The binder covers a surface of a Sphingomonas nucleotidyltransferase family protein where a helix bearing leucines and arginines lies beside a proline-rich loop. The site offers nonpolar patches, positive charges and exposed backbone.

Target sequence: MRVAVVLAAGRSRRFGRQNKLLARIGALSLIERTLAIARAAPVARVIVVTGHGRAAVTRAARGPRTTIVRARDHAEGMGASLRAALRALRPCERQMLLFLGDMPAVPPGMAGRLARALRAGDAGVRPAYRGRPGHPVLLRLPPPMVPKGDAGPGRGLAMRTVAGPRGCVQDIDTRQMLIRLAPKQSIVR

Starting sequence of the 84-residue minibinder: DKAVEDFLRRLDEEKPKISPNEVLWRLNQQLVKTEDQKGKIKLVKIMLKILRENKGLARNWLAFKSMIFGDDPDIMKEIEEFIQ

Predicted starting complex, target first:
Amino acid sequence: MRVAVVLAAGRSRRFGRQNKLLARIGALSLIERTLAIARAAPVARVIVVTGHGRAAVTRAARGPRTTIVRARDHAEGMGASLRAALRALRPCERQMLLFLGDMPAVPPGMAGRLARALRAGDAGVRPAYRGRPGHPVLLRLPPPMVPKGDAGPGRGLAMRTVAGPRGCVQDIDTRQMLIRLAPKQSIVR
Amino acid sequence: DKAVEDFLRRLDEEKPKISPNEVLWRLNQQLVKTEDQKGKIKLVKIMLKILRENKGLARNWLAFKSMIFGDDPDIMKEIEEFIQ
Repeated sequence: MRVAVVLAAGRSRRFGRQNKLLARIGALSLIERTLAIARAAPVARVIVVTGHGRAAVTRAARGPRTTIVRARDHAEGMGASLRAALRALRPCERQMLLFLGDMPAVPPGMAGRLARALRAGDAGVRPAYRGRPGHPVLLRLPPPMVPKGDAGPGRGLAMRTVAGPRGCVQDIDTRQMLIRLAPKQSIVR
Repeated sequence: DKAVEDFLRRLDEEKPKISPNEVLWRLNQQLVKTEDQKGKIKLVKIMLKILRENKGLARNWLAFKSMIFGDDPDIMKEIEEFIQ
């Protein structure tokens, strides 16, 4: 079974006091756009990882086939968010498709391309744009074994890359980036 | 605490029936649910012993160490000592 995981626990210091995930591009917030992409992916369900005190993000993330979990209270990097997602996995959920909540330009078909590109022995696959590794990231759980007798350097690579468009590496960090993507009334106060 | 000890007892009963990689995955699933620091370190040490004994698994597991083991300074210290 494959599960989408959307990381929505990060803080945005460049976006001022407002949570950028709630800022709008047209009719939808950043988190709503990312969730639409994740929900359309070839996955059984979506796990959304939120931060402490993020009731509005939690409310925006509600929807079909969606479980919302909270990262621990500490000042935390991506690792704490990923471990919160791991705690919510069912035993049969052995592939994780990882999305960042602030990347609304991920192409809808990218997840399907990653799923088709994953080979036996691969620990994961992700897009790359002009040499920059991007999202979403498809991970096999647990990581597969590299056969002892056949293992040379580079065999059974931990992460395979496939070509992906700019949207796979495009996060929204500032209001200027939001304005360039959306009409004026999409700016969330 | 008792949850980690109970888990390890049950795991010992199942080890002959499952692969070392599946043992590692079950250890990780217990690790992510364990709040006690001493319990976490105990689970990590068992996982690292299995990785030392199964070199074909170590490369991929260590490539994802931040996701699997987290960024806890005490756990990272155990991993760094293992890599040496």

All structures and outcomes here are computed predictions, not measurements. Each step makes two replacements in the best design so far and is judged against it. Residues belong to the binder unless marked as the target's.

## Step 1

Problem: After Glu22→Gln and Met67→Ala, does predicted binding go down?

Solution: Yes, sharply. Glu22, in helix 2, forms a salt bridge with target Arg94, while Met67, in helix 4, rests against target Leu82 and Leu139. The variant cannot be placed reliably, but glutamine's missing charge and alanine's short reach are plausible causes.

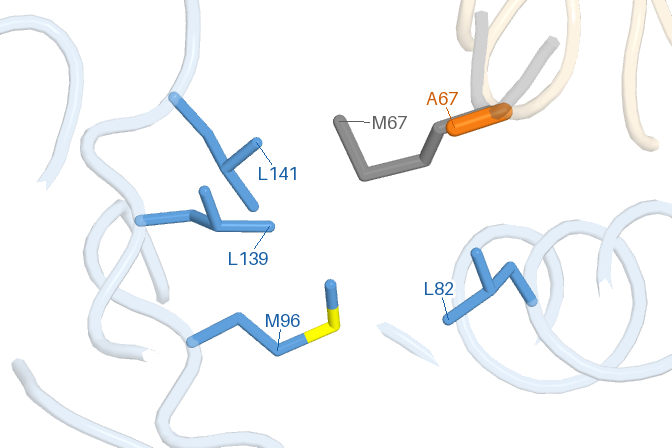
Met67→Ala on the earlier pose near target Leu82 and Leu139, with the old side chain gray, the new orange and target residues blue. Dashes in these pictures mark polar contacts in a single prediction; only those that persist from model to model count as bonds in the text.

## Step 2

Problem: Would Glu22→Lys and Glu35→Arg disrupt predicted binding?

Solution: Yes, severely. Glu22 and the loop residue Glu35 pair with target Arg94 and Arg72, respectively. Reversing both charges probably turns attraction into repulsion, though no dependable structure shows this.

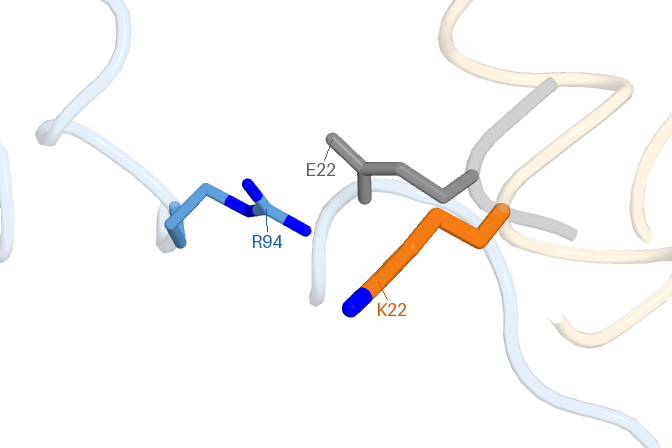
Glu22→Lys beside target Arg94.

## Step 3

Problem: Which direction does predicted affinity move with Trp61→Met and Met67→Asp?

Solution: Steeply downward. Trp61, in helix 4, lies against target Pro142 and Pro143, and aromatic faces suit proline rings. The new arrangement is uncertain, but methionine lacks that face, and Asp67 would bring a charge among target leucines.

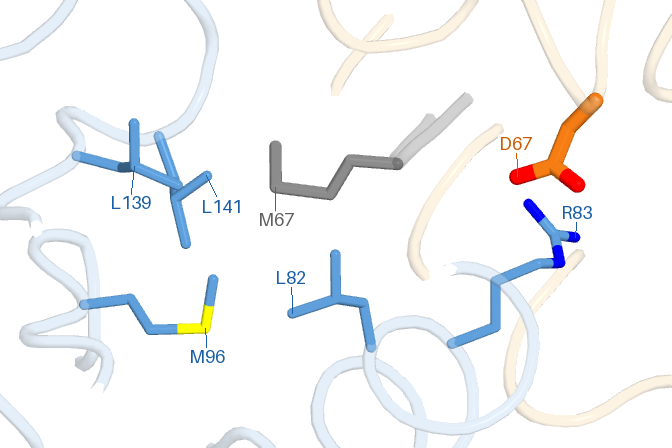
Met67→Asp on the earlier pose, near target Leu82 and Leu139.

## Step 4

Problem: What consequence do Glu22→Trp and Trp25→Gly have for predicted binding?

Solution: It becomes much weaker. Trp25, in helix 2, covers target Leu89, Leu141 and Pro142. Glycine presumably leaves this patch bare, while Trp22 cannot form a salt bridge. No trustworthy complex emerges.

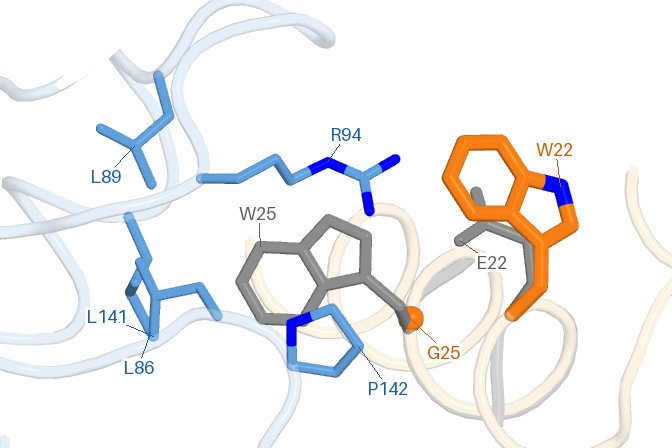
Glu22→Trp and Trp25→Gly on the earlier pose, near target Leu89, Arg94 and Pro142.

## Step 5

Problem: After Phe64→Val and Ile68→Gln, does modelled binding fall?

Solution: Yes, a long way. In helix 4, Phe64 nestles among target Ala123, Leu139, Ala158 and Met159, and the Ile68 backbone hydrogen-bonds to target Arg83. Glutamine could keep a backbone bond, so lost nonpolar bulk seems the likelier cause, although the variant's position is unresolved.

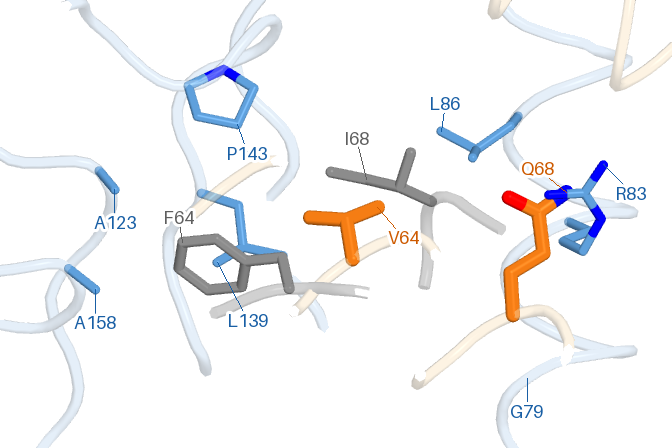
Phe64→Val and Ile68→Gln on the earlier pose, near target Arg83 and Leu139.

## Step 6

Problem: Would Glu22→Ile and Ala63→Pro be expected to disrupt binding?

Solution: Yes, badly. Isoleucine cannot pair with target Arg94. Ala63 only grazes target Ala158, but proline could distort helix 4. With no reliable placement, both explanations stay open.

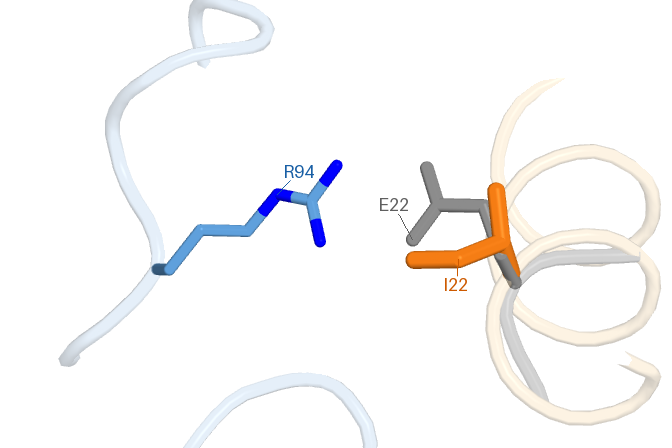
Glu22→Ile on the earlier pose, beside target Arg94.

## Step 7

Problem: Which way does computed affinity move with Gln29→Met and Lys33→Arg?

Solution: Upward, and both helix 2 replacements are carried forward. Gln29's hydrogen bond to the backbone of target Leu86 gives way to light methionine contact with target Leu86 and Leu89. Where Lys33 merely brushes target Arg87, Arg33 hydrogen-bonds to its backbone.

Elsewhere, Phe64 gains target Pro143 and Arg59 loses its bond to the backbone of target Arg155. The benefit may come from methionine matching the leucines, from arginine's broad hydrogen-bonding tip, or from both.

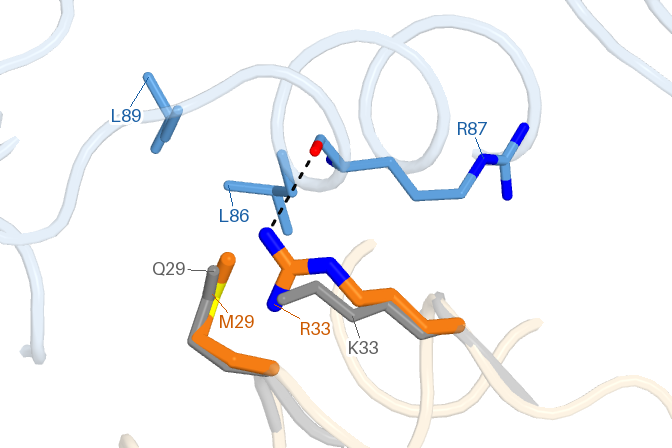
Gln29→Met and Lys33→Arg beside target Leu86, Arg87 and Leu89.

## Step 8

Problem: What do Ile18→Leu and Gly70→Pro do to predicted binding?

Solution: Essentially nothing, and neither is kept. Both sit in loops. Position 18 makes no lasting target contact before or after, and position 70 just skims target Arg83 either way. A new hydrogen bond from the Phe69 backbone to that arginine brings no evident advantage.

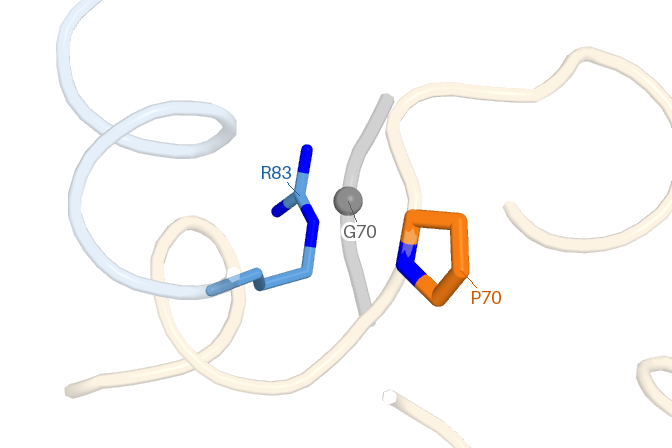
Gly70→Pro beside target Arg83.

## Step 9

Problem: After Asn21→Ile and Val32→Glu, does predicted binding drop?

Solution: Yes, greatly. In helix 2, Asn21 touches target Pro142 and hydrogen-bonds to the backbone of target Pro143, which isoleucine's side chain cannot do. Val32 sits against target Arg83, Leu86 and Arg87. The arginines might seem to invite glutamate, but their stems and the leucine may prefer a nonpolar partner. The variant's own contacts are uncertain.

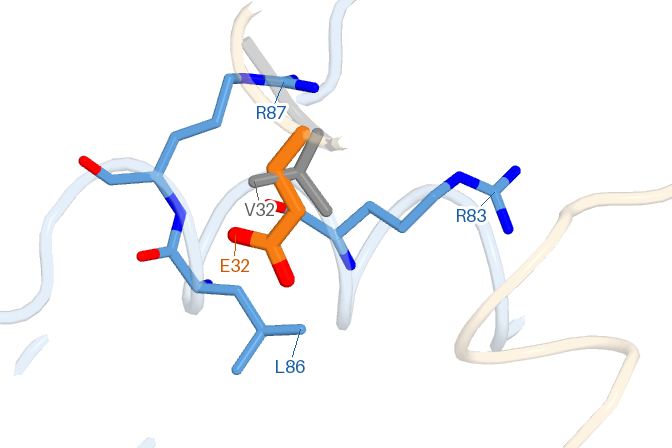
Val32→Glu on the earlier pose, near target Arg83, Leu86 and Arg87.

## Step 10

Problem: Would Asn21→Tyr and Val32→Gln disrupt modelled binding?

Solution: Yes, heavily, leaving no convincing complex. Tyrosine may be too bulky for asparagine's place against the target loop, and glutamine, though uncharged, still brings a polar group toward target Leu86.

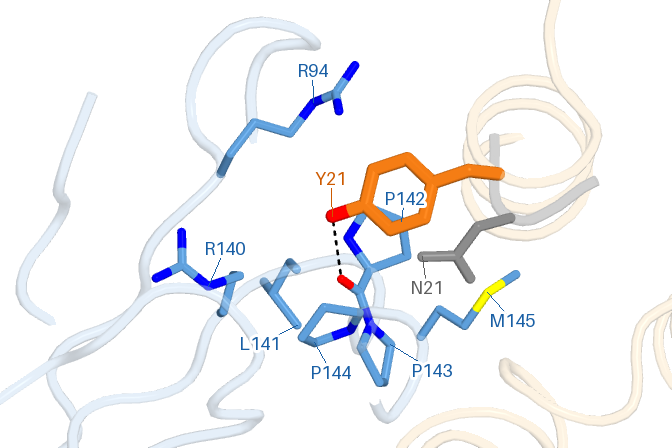
Asn21→Tyr near target Pro142, Pro143 and Met145.

## Step 11

Problem: Which direction does expected affinity take with Glu22→Asp and Gly56→Trp?

Solution: Far downward. In its loop, Trp56 keeps glycine's backbone bond to target Val146 and adds contact with target Met145 and Lys148. However, Asp22 loses the bridge to target Arg94, and Phe64 leaves target Pro143. Aspartate may be too short despite its charge, though the loop may also miss glycine's flexibility.

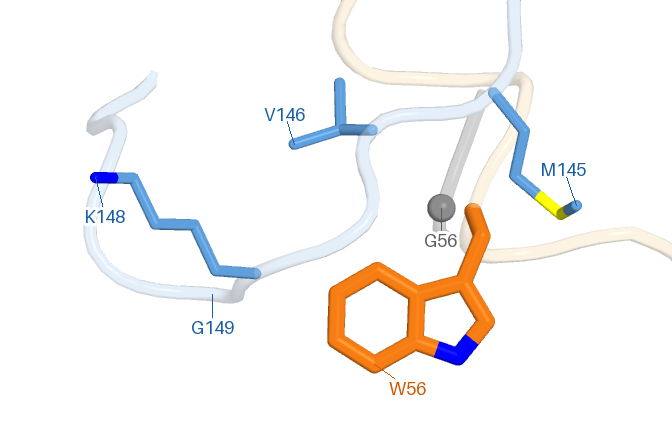
Gly56→Trp beside target Met145, Val146 and Lys148.

## Step 12

Problem: What consequence do Glu22→Asp and Val32→Glu have for computed binding?

Solution: It weakens greatly. The binder has no clear placement, but earlier suspicions apply: a shortened acid facing target Arg94, and a charge where valine meets target Leu86.

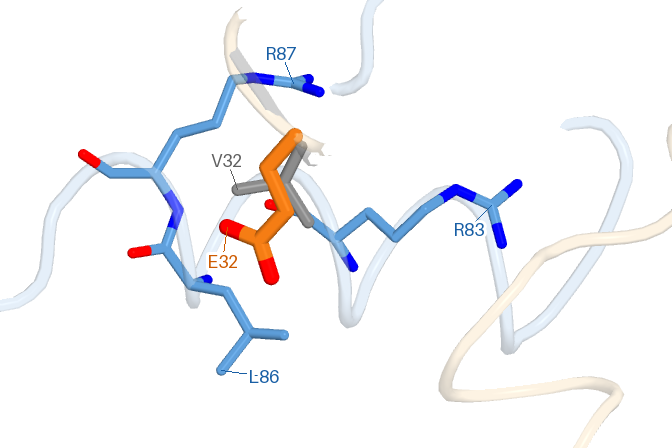
Val32→Glu on the earlier pose, among target Arg83, Leu86 and Arg87.

## Step 13

Problem: After Val32→Asp and Asn60→Trp, does predicted binding decline?

Solution: Yes, steeply. Asn60, in helix 4, fits against target Pro143 and hydrogen-bonds to the backbone of target Pro144. Tryptophan may crowd that spot, while aspartate is a poor substitute for valine's nonpolar surface. The modelled complex is too uncertain to confirm either idea.

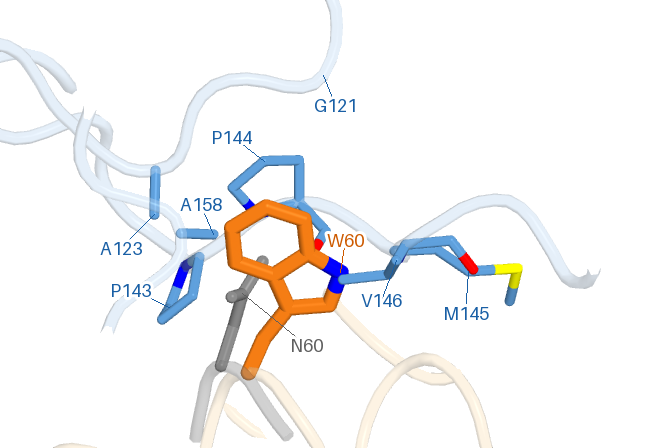
Asn60→Trp on the earlier pose, near target Pro143, Pro144 and Ala158.

## Step 14

Problem: Would Asn54→Leu and Gly70→Pro disrupt predicted binding?

Solution: No, they greatly enhance it, and both are carried forward. The loop residue Asn54 has no stable partner on the target, whereas Leu54 finds a nonpolar one in target Met145. Position 70 goes from skimming target Arg83 to resting on target Gly79.

Asn21, Met29 and Arg33 also settle against target Met145, Leu86 and Arg87, respectively, while Val32 loses target Arg83, Gly56 its bond to target Val146, and Phe64 target Leu139. Since Pro70 brings no gain in step 8, Leu54 may matter more, but it is never tested alone.

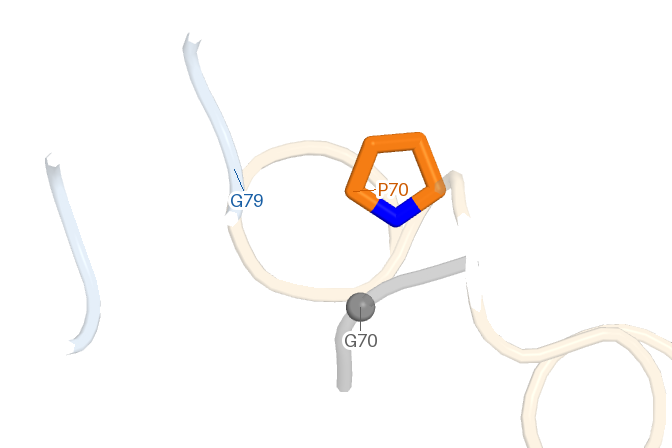
Gly70→Pro beside target Gly79, with the old binder laid onto the new pose.

## Step 15

Problem: Which way does modelled affinity move with Phe64→Val and Met67→Trp?

Solution: Sharply downward. Phe64 now spans target Leu86, Leu141 and Pro143, whereas valine reaches only target Leu157. Trp67 keeps target Leu82 but trades target Leu157 for Leu139. Arg59 and Asn60 each lose a bond to target backbone, and Ile68 leaves target Leu82. Bulk added one helical turn away apparently cannot substitute for the phenyl ring.

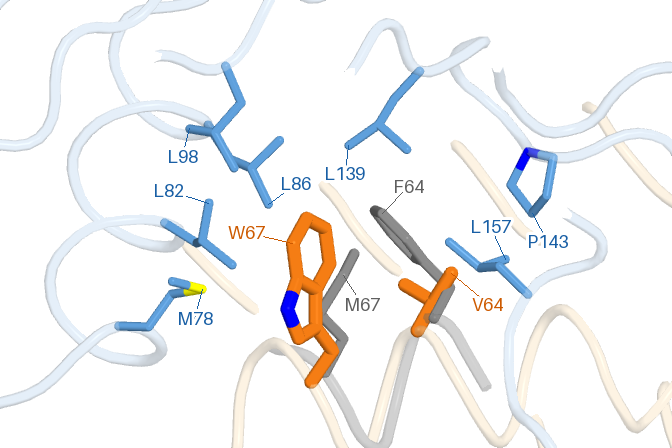
Phe64→Val and Met67→Trp near target Leu82, Leu139 and Leu157.

## Step 16

Problem: What do Gly56→Ser and Trp61→Ile mean for predicted binding?

Solution: It becomes far weaker. Gly56's backbone bond, now to target Lys148, gives way to faint serine contact with target Met145, and Ile61 loses target Pro142 and Pro143. The binder shifts, gaining contacts through Trp25, Arg33 and Ser66 but losing others through Leu57, Arg59 and Asn60. The original pair probably helps anchor it along the target loop.

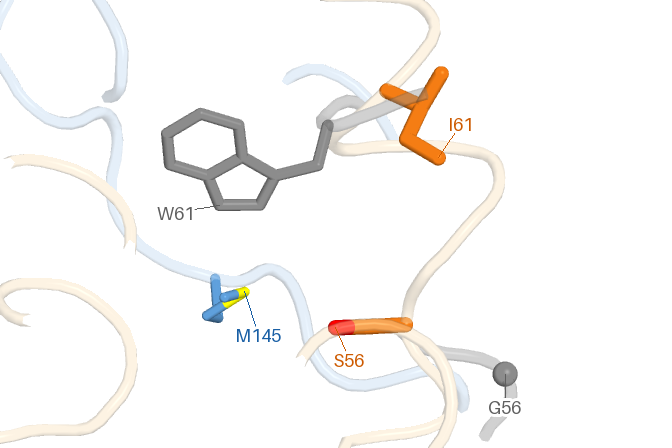
Gly56→Ser and Trp61→Ile with target Met145, the old binder laid onto the new pose.

## Step 17

Problem: After Arg59→Lys and Asn60→Asp, does computed binding go down?

Solution: Yes, it does. In helix 4, Arg59 touches target Ala151 and bonds to the backbone of target Gly156; lysine instead leans on target Pro153. Asp60 retains target Leu157 and Ala158 but loses the bond to target Pro144, plausibly because its side chain cannot donate a hydrogen bond. Trp25's new contact with target Arg94 does not compensate.

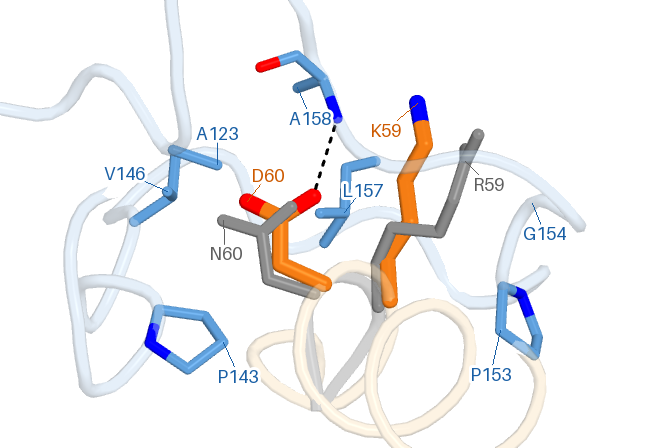
Arg59→Lys and Asn60→Asp near target Pro153, Leu157 and Ala158.

## What the target favors

The best design overall comes from step 14. It carries Gln29→Met, Lys33→Arg, Asn54→Leu and Gly70→Pro, has a confidently modelled interface, and is predicted to bind far better than the start.

Final sequence: DKAVEDFLRRLDEEKPKISPNEVLWRLNMQLVRTEDQKGKIKLVKIMLKILRELKGLARNWLAFKSMIFPDDPDIMKEIEEFIQ

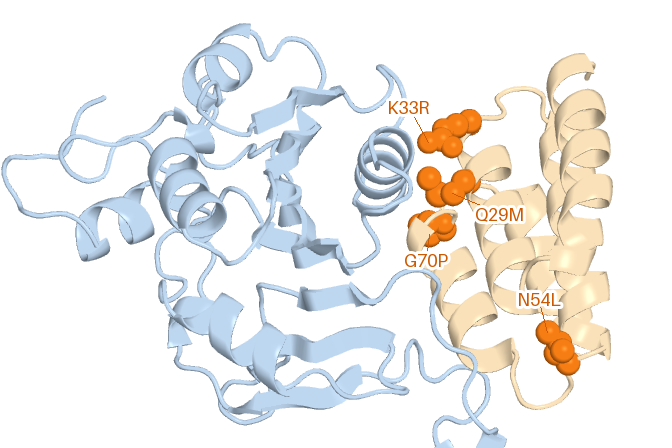
The final complex, with the target pale blue, the binder pale orange and replaced side chains as orange spheres.

The predictions favor aromatic rings at 25, 61 and 64 against the target's Leu141–Pro143 stretch, and nonpolar side chains at 29, 32, 67 and 68 over target Leu82 and Leu86. Leucines at 54 and 57 cover target Met145, and Pro70 meets target Gly79.

Among polar contacts, they favor Glu22 opposite target Arg94, with Asp71 pairing with target Arg83. Asparagines at 21 and 60, arginines at 33 and 59, and Gly56 all hydrogen-bond to target backbone.

Because replacements come in pairs, individual preferences remain inferences. Still, the predictions argue against shrinking the aromatics, making position 32 polar, putting bulky residues in place of Asn21 or Asn60, and changing the charge or reach of Glu22.